Interviewer: The target is a DUF3223 domain-containing protein from Roseobacter sp.

Target sequence: MARKIPVTVGGIEYESKKDAIEHFKKMLNRYDIGDRVSAGDQAELHELVKRHPEAEARIGTGVESFSVRDGDFGTQCFSITRLDGTTQNFSFRACI

Starting minibinder: QPSLAQAMKNYAEVAQSFADPDPLDSLDDDEDDPEDTEEEREFKRIAGRGGFKGAIKHVASMVSSKAALMQKIKSFIAMMRAKKLARKLAAQ

In silico complex, binder last:
Amino acid sequence: MARKIPVTVGGIEYESKKDAIEHFKKMLNRYDIGDRVSAGDQAELHELVKRHPEAEARIGTGVESFSVRDGDFGTQCFSITRLDGTTQNFSFRACI
Amino acid sequence: QPSLAQAMKNYAEVAQSFADPDPLDSLDDDEDDPEDTEEEREFKRIAGRGGFKGAIKHVASMVSSKAALMQKIKSFIAMMRAKKLARKLAAQ
Repeated sequence: MARKIPVTVGGIEYESKKDAIEHFKKMLNRYDIGDRVSAGDQAELHELVKRHPEAEARIGTGVESFSVRDGDFGTQCFSITRLDGTTQNFSFRACI
Repeated sequence: QPSLAQAMKNYAEVAQSFADPDPLDSLDDDEDDPEDTEEEREFKRIAGRGGFKGAIKHVASMVSSKAALMQKIKSFIAMMRAKKLARKLAAQ
């Protein structure tokens, strides 16, 4: 039984947290480690990362691009490349 | 079974190894899999309610050491990665 609490990311409303998770999980899994995220997906991720509880720390000097990088134990996750050239992994679940 | 205090200590030490990103971001923790053991199914269910760290805390109550906890969590992740790969190959 679903208890539907809507989530809005960049003007797109998901009927539930589960729906938002499913969307970004499918997005993540369309890439391999090392891939740069497509321009359309980057726009969505830029809006998503602003919702992170530690968004300022994750974004740092500013977002140059998004990519997919190694996560813990051979998993994969989204990553920010900052304007200063450093990188920062983040969990999309933390943003929802 | 460990004491509550020992379980919480083990949990705290292991949980910092998984701070962010959440390894479940790319895994199929929300997919039913008929090959899941009862233990694997319960891990996924608890992770769905309390997140990955909630699932670690649950397992910490069932093992006696930090090493056993880390090994158990690594085995759940490895199992989910293997099942994800198998599903991907079957869909080709």

Designer: All structures and outcomes here are computed predictions, with no experiment behind them.

Interviewer: After D25Q, S26L and L27I, does the binder bind more or less avidly?

Designer: Far less avidly, the prediction suggests, and no reliable pose remains. In the starting binder's loop, D25 hydrogen-bonds to target S91 and the F92 backbone and forms a salt bridge with R93. Binder S26 and L27 make backbone hydrogen bonds to target N29 and K25, respectively. Any of the substitutions could upset this network.

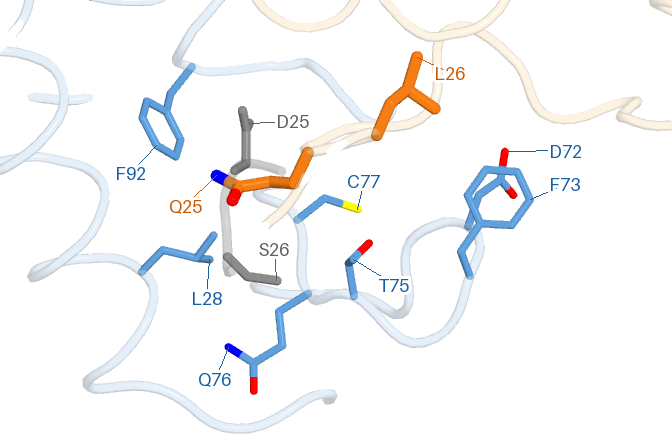
D25Q and S26L near target L28, Q76 and F92, with old side chains gray, new ones orange and target residues blue. Each close-up shows one of several predicted models, with close polar atoms joined by dashes; some don't hold up in repeat predictions, and the text doesn't count them.

Interviewer: Rate L24M, D28E and M70Q as positive, negative or null for affinity.

Designer: Negative, as modelled. Binder loop position 24 trades its backbone hydrogen bond to target R93 for one to K25, while resting against R93. Binder 28 goes from grazing target K25 to grazing N29, and helical position 70 loses a faint touch on target F73. These shifts reveal no clear culprit.

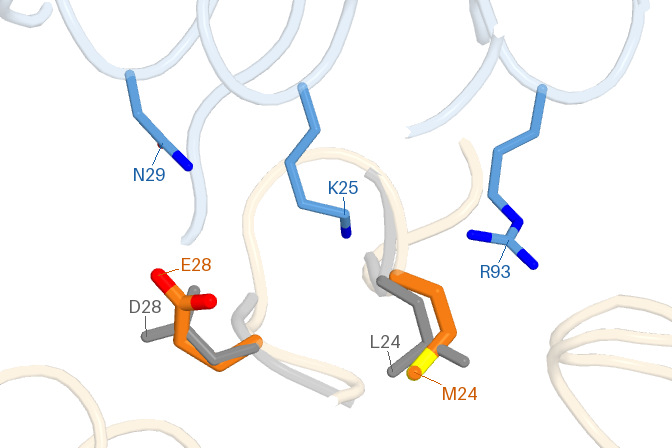
L24M and D28E beside target K25, N29 and R93.

Interviewer: Do S26L, L27I and D28E cost us anything in binding?

Designer: Yes, much of the predicted binding is lost, along with any dependable pose. The starting S26 nestles against target L28 and hydrogen-bonds to the Q76 backbone. Leucine is bulkier and has no hydroxyl, which may matter, though its effect is not isolated.

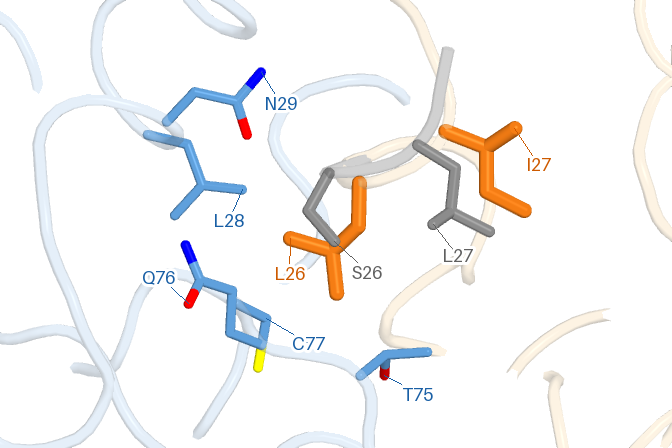
S26L and L27I near target L28, N29, T75 and Q76.

Interviewer: Should I expect F18V, L24A and L27Q to boost binding?

Designer: No, expect a steep decline, with no convincing placement. F18, in the binder's first helix, lies against target D72 and F73, and binder L27 against target T75. Valine would offer less surface than the aromatic ring, but the substitutions cannot be separated.

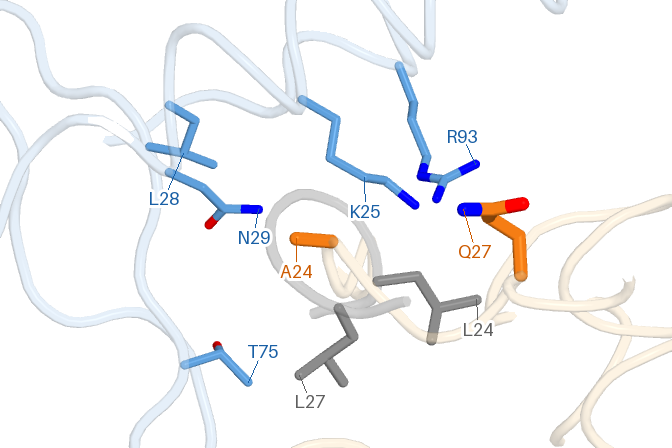
L27Q and L24A overlaid on the earlier pose, near target K25, T75 and R93.

Interviewer: Is the P23K, D30L and K88Q variant stronger than the best design so far, still the starting one?

Designer: No, it is predicted to be much weaker, its pose uncertain. Binder P23 only brushes target D72 and T75, as binder K88 does target D32. The firmer contact at stake is the salt bridge from the binder loop's D30 to target K25.

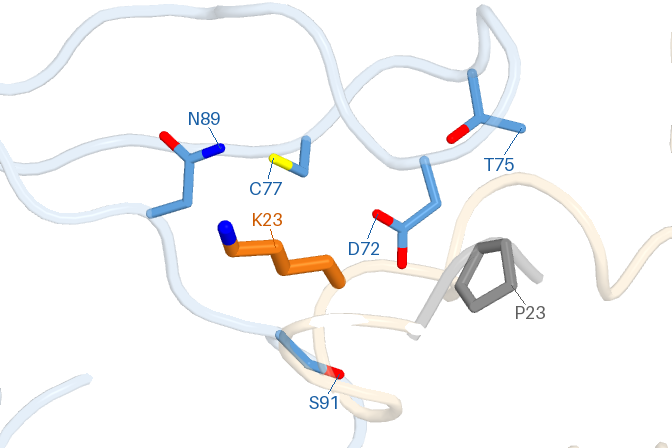
P23K overlaid on the earlier pose, near target D72 and T75.

Interviewer: After D30L alone, is binding more or less avid?

Designer: Far less avid in the prediction, again without a trustworthy pose. Leucine cannot pair with the charge of target K25, and a greasy side chain probably suits this acidic loop poorly. This substitution alone could account for the previous result.

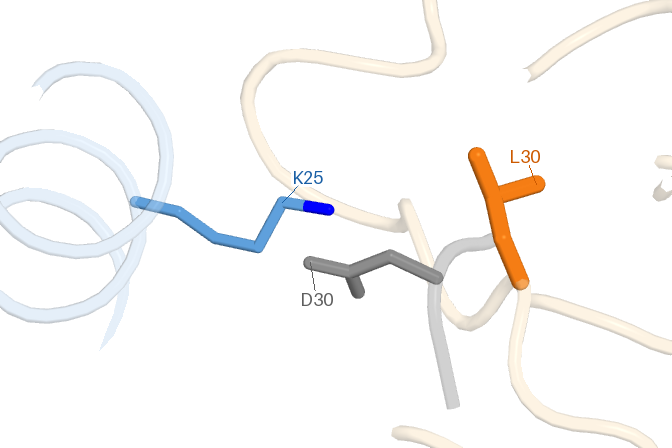
D30L overlaid on the earlier pose, beside target K25.

Interviewer: How do P21W, D25N and D30V rate for affinity?

Designer: Strongly negative, by prediction, and the binder finds no settled position. Its loop residue P21 sits against target C77, N89 and S91, where tryptophan may be too large. The other substitutions remove the charges that pair with target R93 and K25.

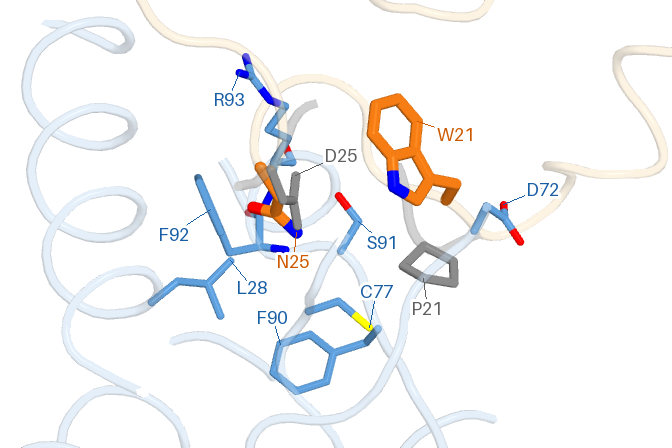
D25N and P21W overlaid on the earlier pose, near target C77, S91 and R93.

Interviewer: Does D25H by itself cost us binding?

Designer: Yes, the computed loss is large, and no credible pose survives. The small carboxylate of binder D25 accepts hydrogen bonds from target S91 and the F92 backbone. A bulkier, mostly neutral ring presumably cannot reproduce that fit.

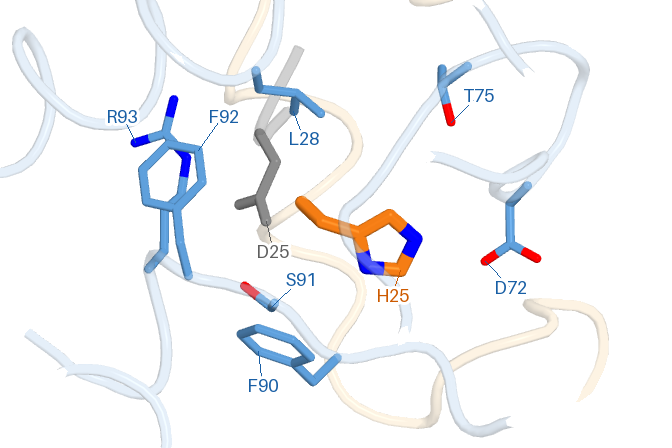
D25H overlaid on the earlier pose, near target S91, F92 and R93.

Interviewer: Should I expect a boost from P21N, L24Q and G50E?

Designer: Yes, a boost is predicted, making this the best design so far. Binder N21 still touches target C77 and adds hydrogen bonds to D72 and the G71 backbone, which proline's side chain cannot make. Binder Q24 leans on target R93, its backbone bond moving to K25, while helical E50 has no steady contact. Binder D20 swaps its hydrogen bond from target H52 to Q88. The asparagine is a plausible contributor, but all three substitutions carry forward together.

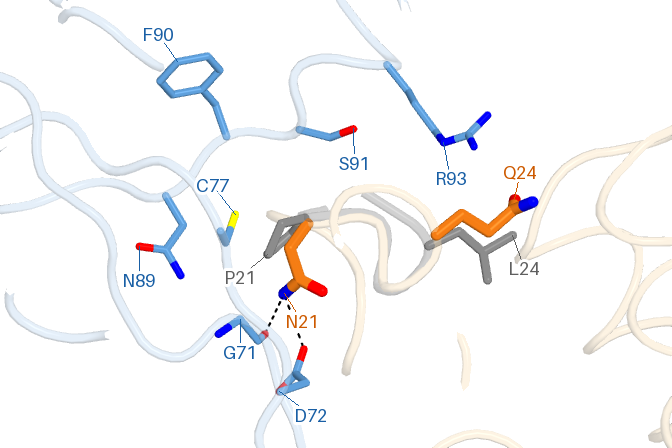
P21N and L24Q near target G71, D72, C77 and R93.

Interviewer: Is L27N on that design a stronger binder?

Designer: No, far weaker, as computed. Binder 27 loses its packing on target T75 and its backbone bond to K25. The loosening seems to spread, as binder Q24 loses its bond to target K25 and binder S26 its contact with target L28 and bond to Q76. A new salt bridge from binder K88 to target D32 does not appear to compensate.

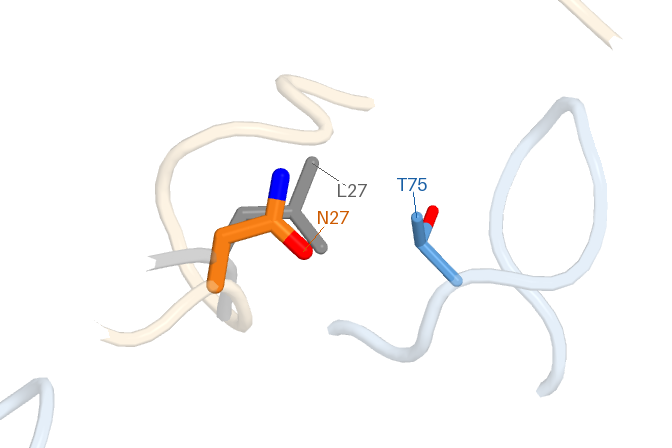
L27N beside target T75.

Interviewer: After A19E, L27N and M62K together, is binding more or less avid?

Designer: More avid, the prediction says, and this becomes the best design so far. Binder N27 again leaves target T75, but now keeps the backbone bond to K25, and binder K84 gains a hydrogen bond to target Q76. Yet binder loop position 19 gives up a backbone bond to target R58 and sits near the like-charged E54, binder D25 loses its salt bridge, and helical K62 makes no steady contact. The contacts do not explain the gain well, but the effect of L27N evidently depends on its company.

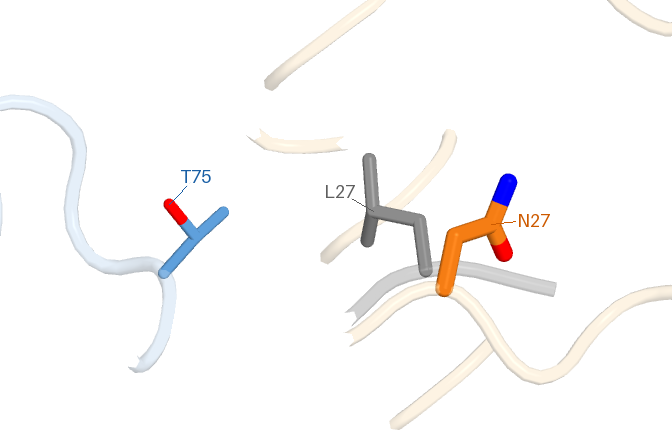
L27N next to target T75.

Interviewer: Rate F18N, A47V and E50R for affinity.

Designer: Very negative, the prediction indicates, with no reliable pose. Positions 47 and 50, in the binder's second helix, only skim target R93. Binder F18 packs against target F73, so losing that aromatic contact is a reasonable suspect, though not isolated.

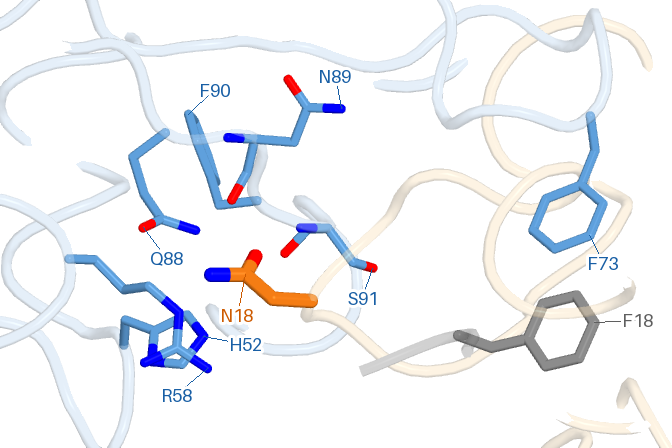
F18N overlaid on the earlier pose, near target R58, F73 and N89.

Interviewer: Does A67S cost us anything?

Designer: No, it gains predicted binding and is kept in the best design so far. Neither alanine nor serine at this spot in the binder's fourth helix steadily touches the target, so the contacts offer no explanation.

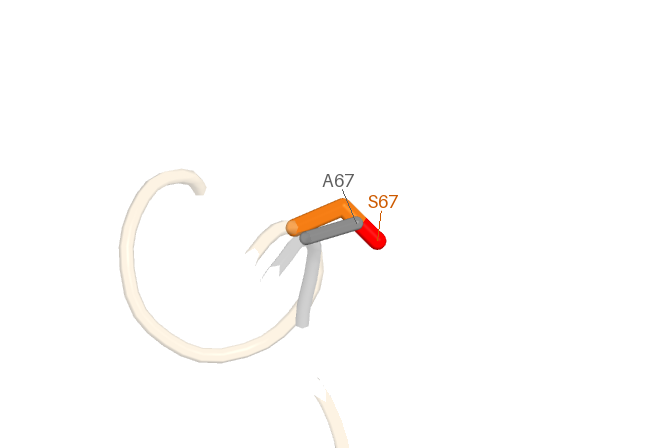
A67S, with no target residue close enough to be drawn.

Interviewer: Should I expect N21K to boost binding?

Designer: No, expect a sharp decline and an uncertain pose. Binder N21 fits against target G71 and C77 and hydrogen-bonds to the G71 backbone. Proline is also accommodated here, so lysine's length or charge may be the trouble.

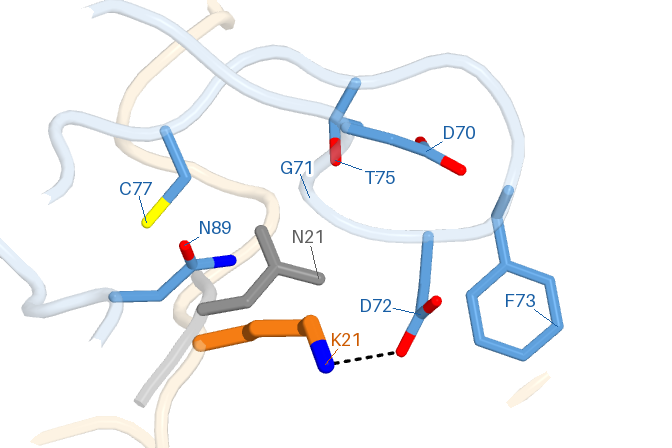
N21K near target G71, D72 and C77.

Interviewer: Is the N21H, N27E and I77S variant stronger than the best design so far?

Designer: No, much weaker in the model, with no dependable placement. Histidine brings a ring to binder 21, glutamate adds charge where binder 27's backbone meets target K25, and serine removes the hydrophobic side chain that helical I77 lays against target F73. Each could contribute.

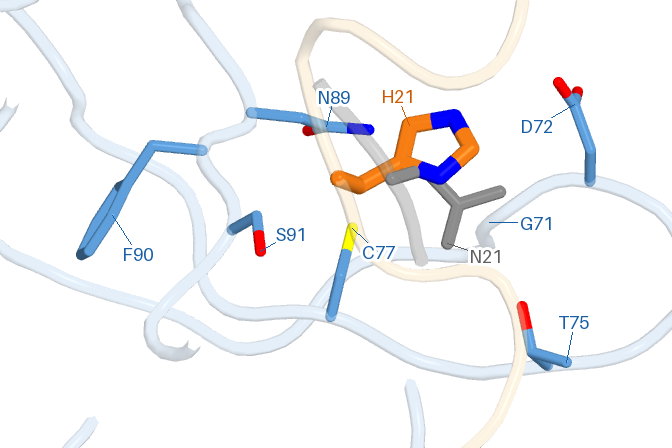
N21H near target G71, D72 and C77.

Interviewer: After S26L, D28E and K74Q, is binding more or less avid?

Designer: Much less avid, by prediction, and the pose is unresolved. Binder D28 and K74 merely graze target N29 and F73, respectively, whereas binder S26 lies snugly against target L28 and Q76. Crowding there would fit every S26L design, although none changes it alone.

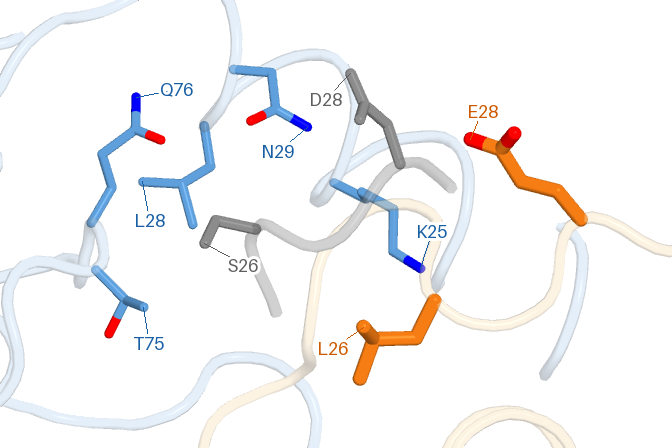
S26L and D28E overlaid on the earlier pose, near target L28, N29 and Q76.

Interviewer: How would you rate N21S, P23D and D25N?

Designer: Strongly negative for predicted affinity, with no convincing pose. Serine at binder 21 may fall short of target G71, and aspartate at 23 replaces a rigid proline resting on target T75. Asparagine at 25 turns a hydrogen-bond acceptor into a donor, perhaps mismatching target S91 and F92.

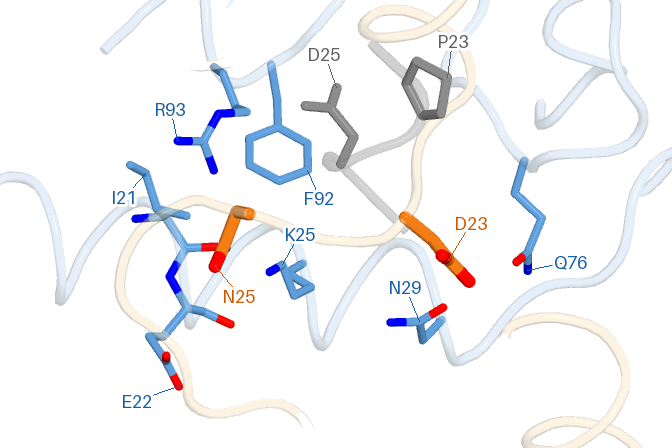
D25N and P23D overlaid on the earlier pose, near target Q76, F92 and R93.

Interviewer: Do D25W, S26Y and R81L cost us binding?

Designer: Yes, a great deal is predicted to go, including any settled pose. Large rings replace small, closely packed residues in the binder's loop. Leucine also lacks the polar tip with which helical R81, lying along target G74 and T75, can bond to the G74 backbone.

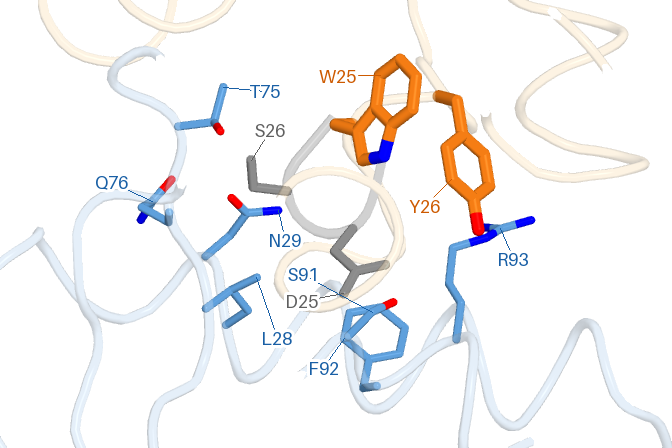
D25W and S26Y overlaid on the earlier pose, near target L28, Q76, S91 and F92.

Interviewer: Which design is best overall?

Designer: The one carrying A19E, P21N, L24Q, L27N, G50E, M62K and A67S. It is predicted to bind far better than the start, with a confidently modelled interface.

Final sequence: QPSLAQAMKNYAEVAQSFEDNDPQDSNDDDEDDPEDTEEEREFKRIAGREGFKGAIKHVASKVSSKSALMQKIKSFIAMMRAKKLARKLAAQ

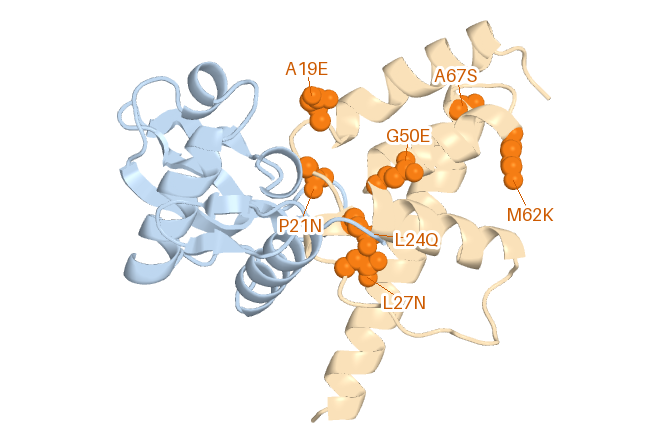
The final complex, with the target pale blue, the binder pale orange and side chains that differ from the start as orange spheres.

Interviewer: What does this target want from a binder?

Designer: The predictions favor a loop of compact, mostly polar residues. Binder D20 pairs with target R58 and hydrogen-bonds to Q88 and the F90 and S91 backbone. Binder N21 bonds to target G71, binder D25 to target S91 and F92, and binder S26 tucks against target L28 and Q76. The backbone of binder 27 holds target K25.

From the helices, hydrophobic F18 and I77 cover target F73, while the long, basic R81, K84 and K88 reach the target's G74, N29 and Q76, and D32, respectively. Their individual importance is not isolated.

The clearest things to avoid in the binder are lysine at 21, histidine at 25 and leucine at 30, even though D30's salt bridge is absent from the final interface. Bulk at 26 is suspect too, and asparagine at 27 is favored only alongside A19E and M62K.